# Replacements in a minibinder against PTS fructose transporter subunit IIB

The target is PTS fructose transporter subunit IIB from Bacillaceae, possibly a single domain of the protein.

Target sequence: MKQFKVLSICGSGTVTSTMVAEKVKEEMALRGISLTTNTGKPTEALSLAQTGQYDVVVHTSPLPEGDYGIPRISSISCLTGIGEEEFFDEVEETLKSLS

Starting binder sequence: SNSSEDKDDDEGIKLLKKIVDLLKKDFRGMKKDAEKGDDDDKDELKSLLKEYVEMWIGVFLKLVKKFGLDPDSERVKELLDEIEKLKDEVN

Here is the predicted structure of the unmutated complex.
């Protein structure tokens, strides 16, 4: 099975991005999808995405404009509880499209 | 101390407080990074920081609706004021 790499971004790079990364990893594992996560700040998100090391960005903060080269999915629903299932569905569909 | 409706409102307020606390921690880290650049970089990072706070004001109001809280109640207004004060810190 392919192991995906997810970049989780929030304003501080640690607080909400870590929560989201843990939720995404856990929920995708329940759906049979293996992944690793890294966290980061909005100011480093573009350069990290451009390394080619990540399959998708999930983010609770706004992101600077630029060509990320990979899909970006808002993860605010993980914090609010509104639309959380749809968020996980979108992550799953995105990752499955890469395999 | 005798109303289940007050207890349900208390749970919504507790969840909003936890979210505001997370936002404050996230904001402090982002603000610290914004303060490290030279003057031109600081202006760009301040704009992103303002956008972040404005986004969270919108999220907060959606959660008030989701939790069935009165947006005009003193408890909700106090929490929203905490978020809006973060905008003043960006300036």
């Amino acid at each position: 099975m392919k192991q995906f790499k997810v970049l989780s971004i929030c304003g501080s790079g640690t607080v909400t991005s870590t929560m989201v990364a843990e939720k995404v990893k856990e929920e995708m594992a329940l759906r049979g999808i293996s992944l690793t996560t890294n966290t980061g700040k909005p100011t480093e998100a573009l350069s990290l995405a451009q390394t080619g090391q990540y399959d998708v960005v999930v983010h609770t903060s706004p992101l600077p404009e630029g060509d990320y080269g990979i899909p970006r999915i808002s993860s605010i629903s993980c914090l609010t509880g509104i639309g959380e299932e749809e968020f996980f569905d979108e992550v799953e569909e995105t990752l499955k499209s890469l395999s | 101390s005798n109303s289940s409706e007050d207890k349900d409102d208390d749970e919504g307020i507790k969840l909003l407080k936890k979210i505001v606390d997370l936002l404050k921690k996230d904001f402090r880290g982002m603000k610290k990074d914004a303060e490290k650049g030279d003057d031109d970089d600081k202006d760009e990072l301040k704009s992103l920081l303002k956008e972040y706070v404005e986004m969270w004001i919108g999220v907060f109001l959606k959660l008030v609706k989701k939790f069935g809280l009165d947006p005009d109640s003193e408890r909700v207004k106090e929490l929203l004021d905490e978020i809006e004060k973060l905008k003043d810190e960006v300036n």

All structures and binding effects described here are computed, and however reasonable they look, none has been measured.

## G29A/E51K

Problem: The template, meaning the best design so far, is initially the starting binder. Its Gly29 in helix 1 grazes target Ser12, and its Glu51 in helix 2 rests on target Pro62. What does G29A/E51K do?

Solution: Predicted binding is about the same, so the template stays. Ala29 sits against Ser12, and Lys51 still rests on Pro62. That contact probably uses the side chain's carbon stem, which glutamate and lysine both supply.

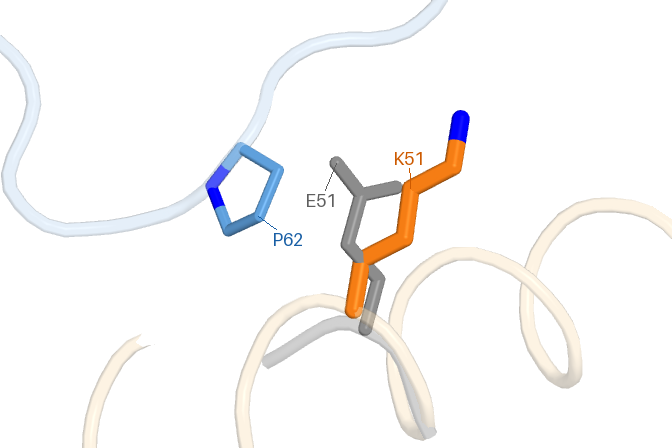
E51K beside target Pro62, with the old side chain gray, the new one orange and the target blue. Throughout, dashed lines are the polar contacts of just the one model drawn; the text counts only contacts that most of the models share.

## I19V/V90I

Problem: Binder Ile19 in helix 1 brushes target Leu79, while Val90 in helix 3 has no lasting contact with the target. How does I19V/V90I compare?

Solution: The variant comes out level in the prediction and is not kept. Neither new residue holds a target contact, suggesting that the light touch on Leu79 contributes little.

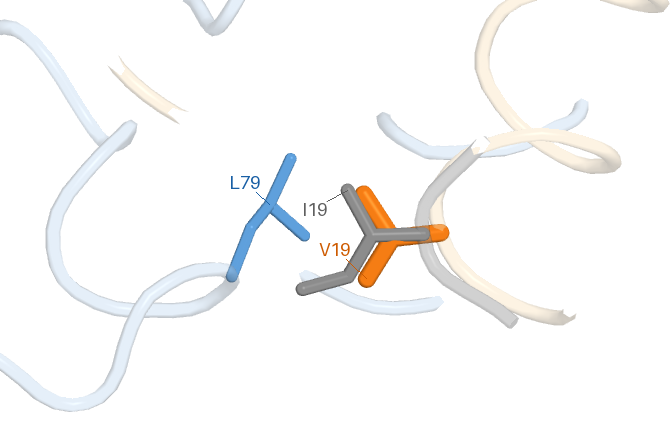
I19V with target Leu79.

## L63E

Problem: Leu63 in binder helix 2 lies against target Thr80. What happens with L63E?

Solution: This replacement is predicted to impair binding and is dropped. The variant cannot be placed reliably on the target, so its contacts are unknown. A plausible cause is the cost of putting a charge where a hydrophobic side chain covered the target's surface.

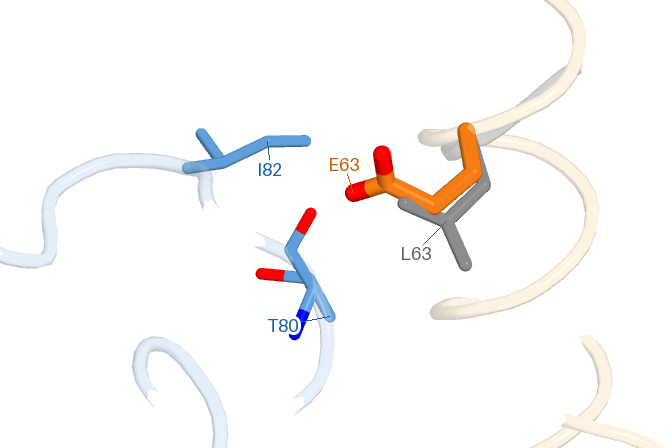
L63E overlaid on the template's pose, with target Thr80 and Ile82.

## M55E

Problem: Met55, also in binder helix 2, contacts target Pro62 and Ile76. What is the effect of M55E?

Solution: Little change in binding is expected, and the template stands. Glu55 only skims both residues. Elsewhere, binder Leu63 reaches target Ile82, and binder Asp26 trades a hydrogen bond to the target's Gly11 backbone for one to Thr16. These shifts may offset the looser packing, or Met55 may simply be dispensable.

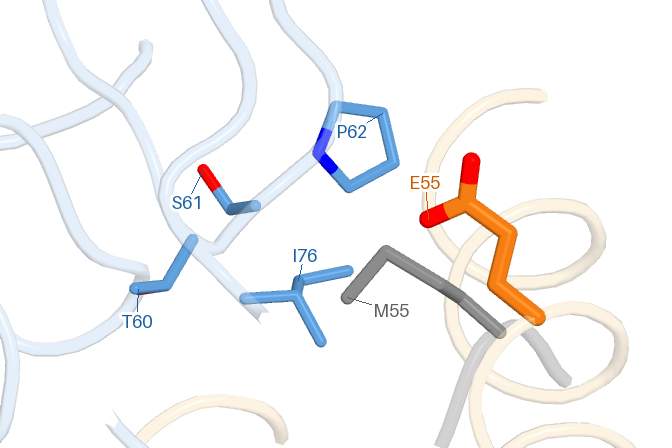
M55E with target Thr60, Ser61, Pro62 and Ile76.

## L22Y/L45D

Problem: Binder Leu22 in helix 1 meets target Val15 and Met19, and Leu45 in helix 2 meets target Thr43. How does L22Y/L45D fare?

Solution: The prediction puts it on a par with the template, which stays. Tyr22 lies against target Thr16 and Leu79 instead, while Asp45 hardly reaches Thr43. Both sites may be tolerant, although a gain at one could hide a loss at the other.

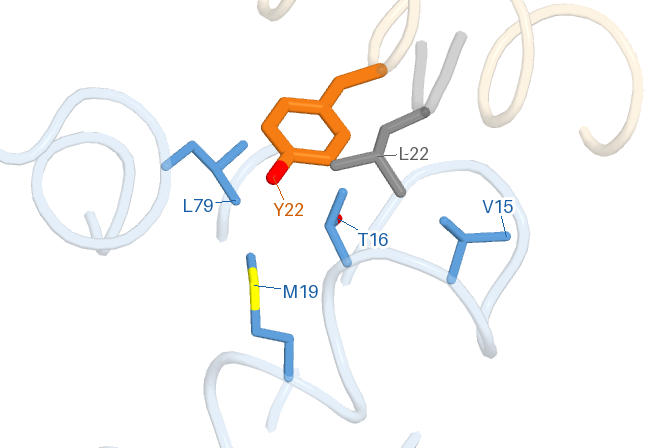
L22Y with target Val15, Thr16, Met19 and Leu79.

## G29S/K62E

Problem: Binder Gly29 lightly touches target Ser12, and Lys62 in helix 2 makes no persistent target contact. What follows from G29S/K62E?

Solution: Binding is predicted to stay much as it is, and the pair is set aside. Ser29 settles against Ser12, while Glu62 remains out of contact. As with alanine, a small side chain seems to fit at position 29 without adding much.

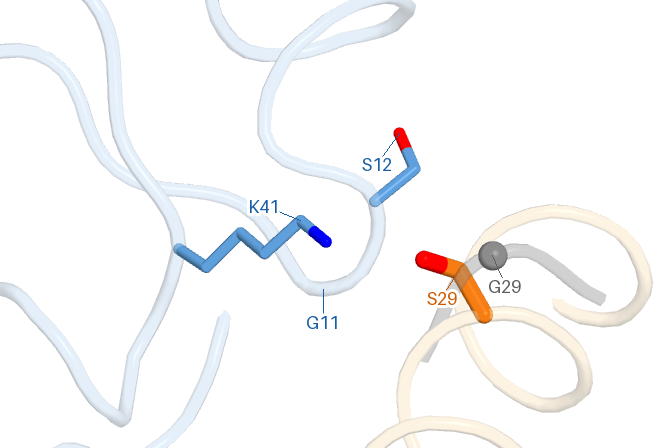
G29S with target Gly11, Ser12 and Lys41.

## Y52F

Problem: Tyr52 in binder helix 2 lies against target Gly11, Ser61 and Pro62. What does Y52F, which removes its hydroxyl, do?

Solution: It is predicted to improve binding, and the variant becomes the template. Phe52 keeps Ser61 and Pro62 but leaves Gly11. Binder Asp26 swaps its hydrogen bond to the Gly11 backbone for one to target Thr16, and binder Leu63 gains target Ile82.

Those shifts also appear with M55E, so they are unlikely to explain the gain alone. The tyrosine makes no hydrogen bond to the target, and removing its hydroxyl may spare the cost of burying a polar group while preserving the ring's fit against proline.

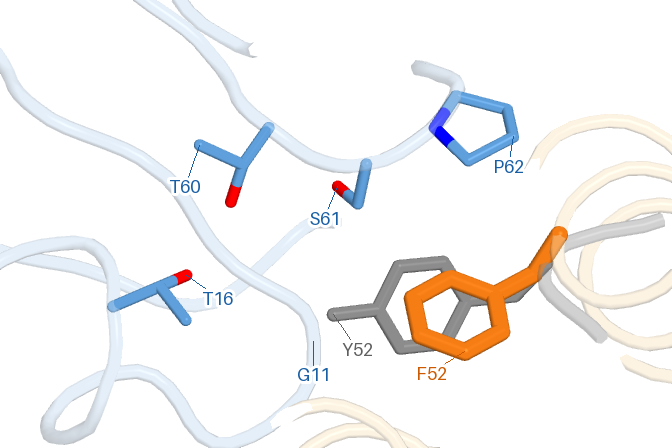
Y52F with target Gly11, Thr16, Thr60, Ser61 and Pro62.

## D33Y

Problem: Asp33 in binder helix 1 touches target Lys41 and forms a salt bridge with it. How does D33Y affect binding?

Solution: The predicted effect is negligible, and Asp33 stays. Tyr33 lies along Lys41 without the salt bridge. Ring packing may substitute for the charge pair, or water may already weaken that pair's contribution.

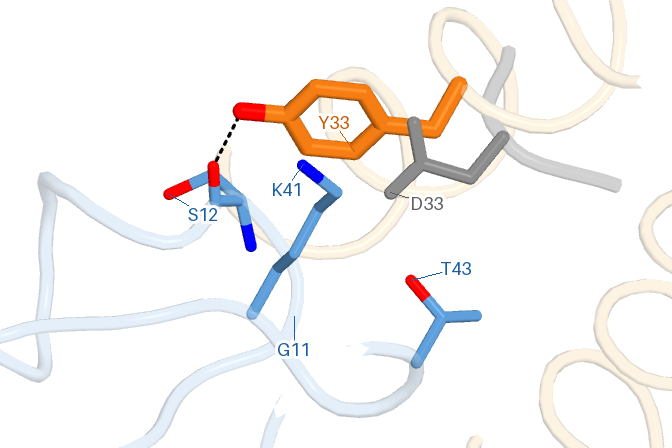
D33Y with target Gly11, Ser12, Lys41 and Thr43.

## D26Q/E51D

Problem: Binder Asp26 in helix 1 nestles against target Cys10 and Gly11, hydrogen bonding to Thr16 and to the backbone and side chain of Ser12. Binder Glu51 rests on target Pro62. What comes of D26Q/E51D?

Solution: The variant comes out far behind in the prediction and is discarded. Gln26 bonds to the Gly11 and Ser12 backbone but loses Cys10 and the bonds to the Ser12 and Thr16 side chains. Asp51 keeps Pro62, while binder Val59 loses target Ile76. Backbone NH groups and hydroxyls suit a negative partner, so the lost charge at 26 is a likely cause, though the replacements are not tested separately.

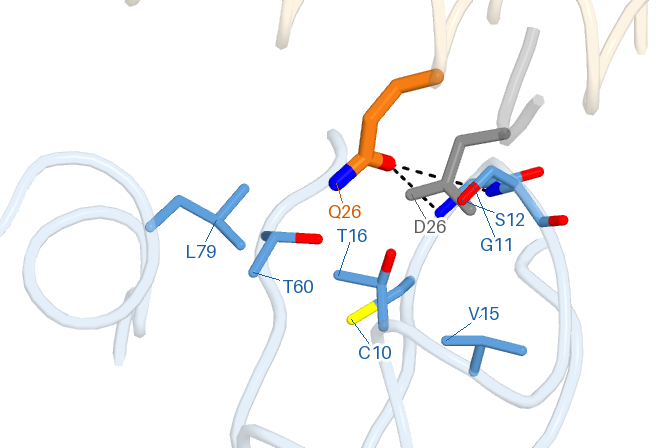
D26Q with target Cys10, Gly11, Ser12, Val15, Thr16, Thr60 and Leu79.

## K25I/L63M

Problem: Binder Lys25 in helix 1 leans on target Val15, and Leu63 now touches target Thr80 and Ile82. Where does K25I/L63M land?

Solution: The pair is expected to help and enters the template. Ile25 just brushes target Ser12 and Val15, Met63 keeps Thr80 and Ile82, and binder Ile19 closes on target Leu79. Flexible, nonpolar methionine may suit its patch, and removing the lysine takes a positive charge away from a loop that seems to favor acids. Neither replacement can be credited alone.

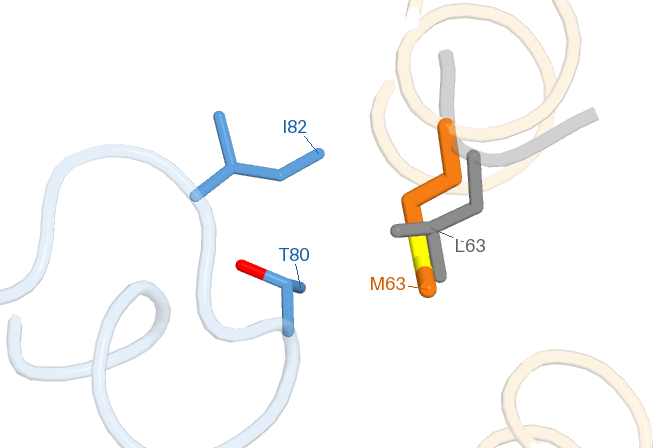
L63M with target Thr80 and Ile82.

## E44H

Problem: Glu44 in binder helix 2 makes glancing contact with target Pro64 and Glu65. Does E44H make a difference?

Solution: The prediction shows no real change, and the template is retained. His44 has no regular target partner. An acid near Glu65 could be mildly repulsive, but removing it this way brings no evident benefit.

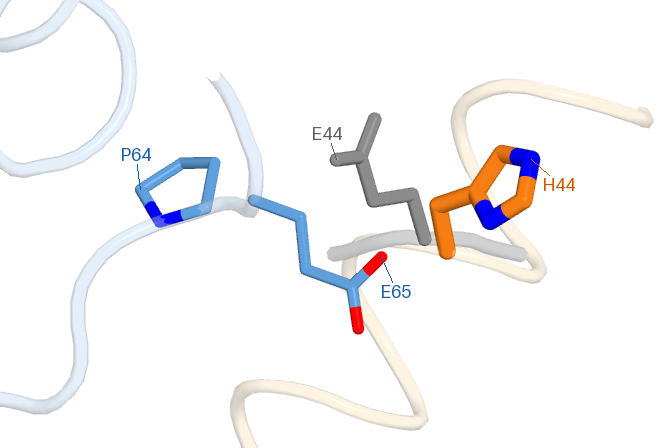
E44H with target Pro64 and Glu65.

## L23V/E44T

Problem: Binder Leu23 in helix 1 has no stable target contact, and Glu44 still skims target Pro64 and Glu65. What about L23V/E44T?

Solution: This variant comes out ahead in the prediction and is the new template. Neither Val23 nor Thr44 holds on to the target, so the contacts do not explain the gain. A subtle adjustment within the binder is possible, but which replacement matters is unknown.

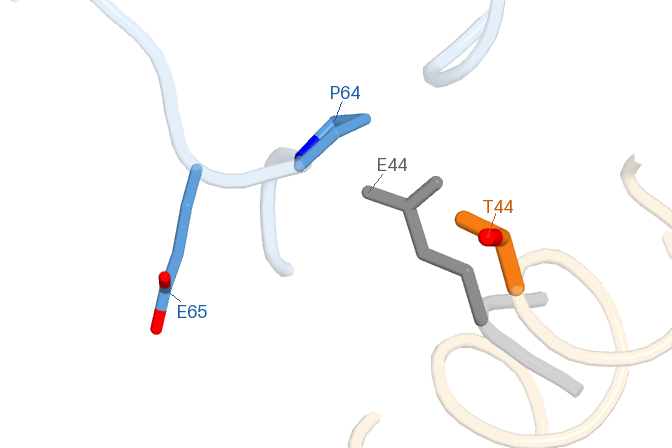
E44T with target Pro64 and Glu65.

## L15I/D26Y

Problem: Binder Leu15 in helix 1 grazes target Leu79 and Thr80. Binder Asp26 touches target Cys10 and Gly11 and hydrogen bonds to Ser12. What does L15I/D26Y bring?

Solution: It is predicted to impair binding severely, and the template stays. Ile15 is out of contact. Tyr26 touches target Cys10, Gly11 and Leu79 and bonds to Thr60, but the Ser12 bonds vanish. Binder Ile19 loses Leu79, while Trp56 gains Thr80. A bulky neutral ring probably cannot stand in for the carboxylate, although L15I may contribute.

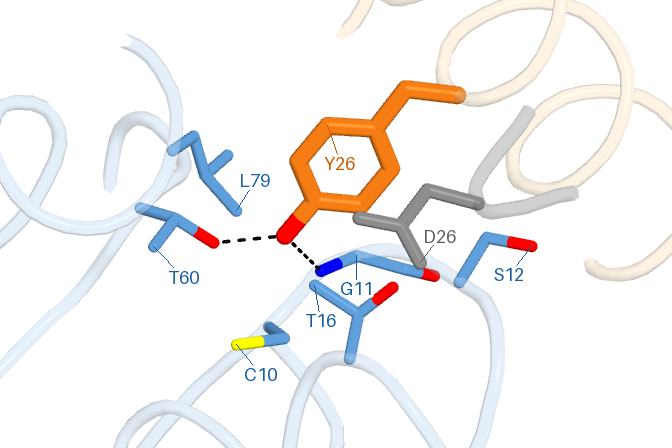
D26Y with target Cys10, Gly11, Ser12, Thr16, Thr60 and Leu79.

## D26E/D33S

Problem: Binder Asp26 sits in the target's Cys10–Ser12 loop, and Asp33 pairs with target Lys41. How does D26E/D33S perform?

Solution: It is expected neither to help nor to hurt appreciably, so both aspartates stay. Glu26 hydrogen bonds to the target backbone at Gly11, Ser12 and Thr16, and to the Ser12 side chain. Ser33 scarcely reaches Lys41. The loop seems to accept a longer side chain that keeps the negative charge, and the salt bridge again looks optional.

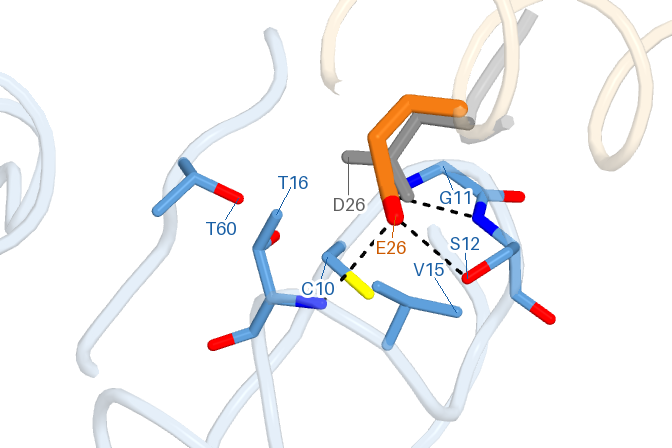
D26E with target Cys10, Gly11, Ser12, Val15, Thr16 and Thr60.

## K66H/E89N

Problem: Binder Lys66 in helix 2 rests against target Ile82, while Glu89 in helix 3 has no consistent target contact. What is the result of K66H/E89N?

Solution: Together they are predicted to improve binding, and both are carried forward. His66 keeps Ile82, and Asn89 remains out of contact. New hydrogen bonds join binder Asp33 to target Thr43 and binder Trp56 to the target's Thr60 backbone. A largely uncharged ring may suit isoleucine better than lysine does, but the gain belongs to the pair.

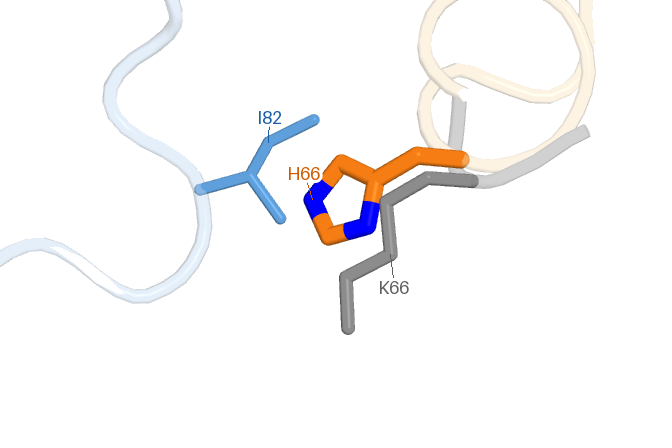
K66H with target Ile82.

## D26N/D33F

Problem: Binder Asp26 touches target Cys10 and bonds to the Gly11 and Ser12 backbone and the Ser12 side chain. Binder Asp33 engages target Lys41 and Thr43. What happens with D26N/D33F?

Solution: The pair is expected to hurt badly and is not adopted. Asn26 keeps the backbone bonds but loses Cys10 and the Ser12 side-chain bond. Phe33 lies against target Ser12, Gly13 and Lys41, and binder Trp56 loses its bond to target Thr60. Asparagine is nearly aspartate's shape, and tyrosine was tolerated at 33 in an earlier template, so the missing charge at 26 is the likelier cause.

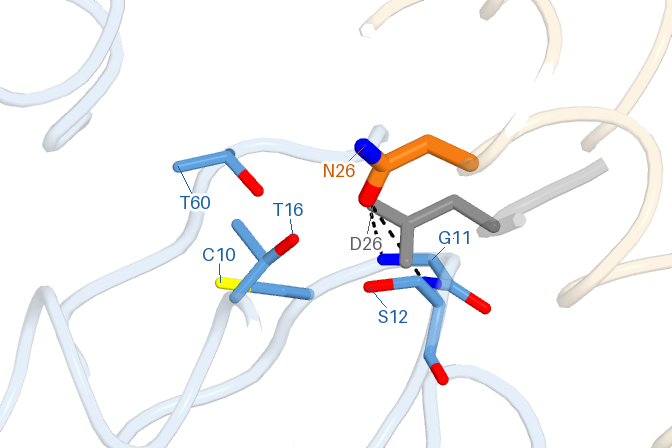
D26N with target Cys10, Gly11, Ser12, Thr16 and Thr60.

## K18L/D26L

Problem: Binder Lys18 in helix 1 brushes target Met19, and Asp26 hydrogen bonds to target Gly11 and Ser12. How does K18L/D26L compare?

Solution: In the prediction it falls far behind, leaving the template unchanged. Leu18 has no lasting target contact. Leu26 touches Gly11 and Ser12, but its side chain cannot hydrogen bond, which probably leaves the loop's polar groups unsatisfied. Binder Asp33 also loses its bond to target Thr43. A contribution from K18L cannot be excluded.

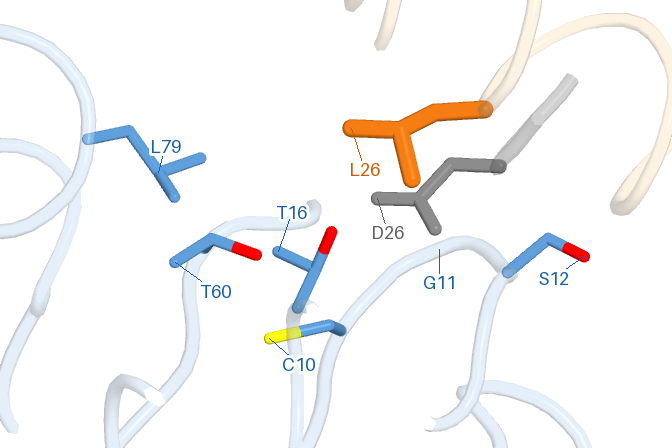
D26L with target Cys10, Gly11, Ser12, Thr16, Thr60 and Leu79.

## The final design

The best design combines Y52F, K25I/L63M, L23V/E44T and K66H/E89N. It comes out far ahead of the starting binder in the prediction, with a confidently modelled interface.

Final binder sequence: SNSSEDKDDDEGIKLLKKIVDLVKIDFRGMKKDAEKGDDDDKDTLKSLLKEFVEMWIGVFLKMVKHFGLDPDSERVKELLDEIEKLKDNVN

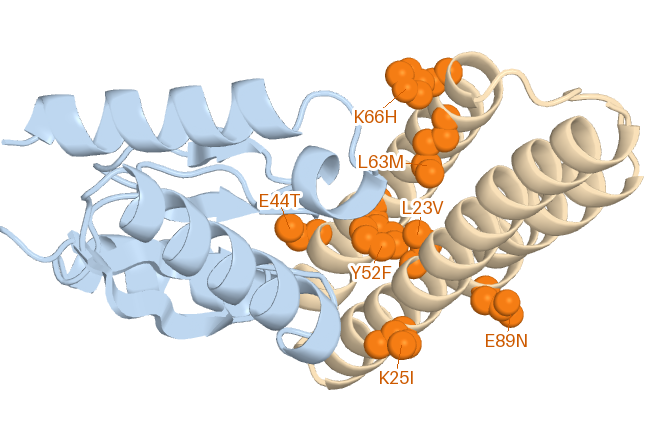
The final complex, with the target pale blue, the binder pale orange and side chains that differ from the start as orange spheres.

## What the predictions favor for this target

Above all, the predictions favor a carboxylate at binder position 26, facing the target's Cys10–Ser12 loop. Aspartate serves, and glutamate appears tolerated. Glutamine, asparagine, tyrosine and leucine are best avoided: each accompanies a large predicted loss, though always alongside a second replacement.

Along binder helix 2, they favor mostly nonpolar contacts. Phenylalanine is preferred to tyrosine at 52, against target Ser61 and Pro62. Position 63, by target Thr80, suits leucine or methionine and disfavors glutamate. His66 and Phe67 meet target Ile82 in the final model. Binder Leu48 covers target Pro62 to Pro64, Trp56 meets Thr60, Ile76 and Leu79, and Val59 meets Ile76, though these three binder positions are never varied.

Binder positions 22, 29, 33, 45, 51 and 55 appear more forgiving, even where a replacement removes the salt bridge to target Lys41. Extra contacts alone do not ensure better predicted binding. The most consistent pattern is an acid in the target's polar loop, with uncharged packing beside it.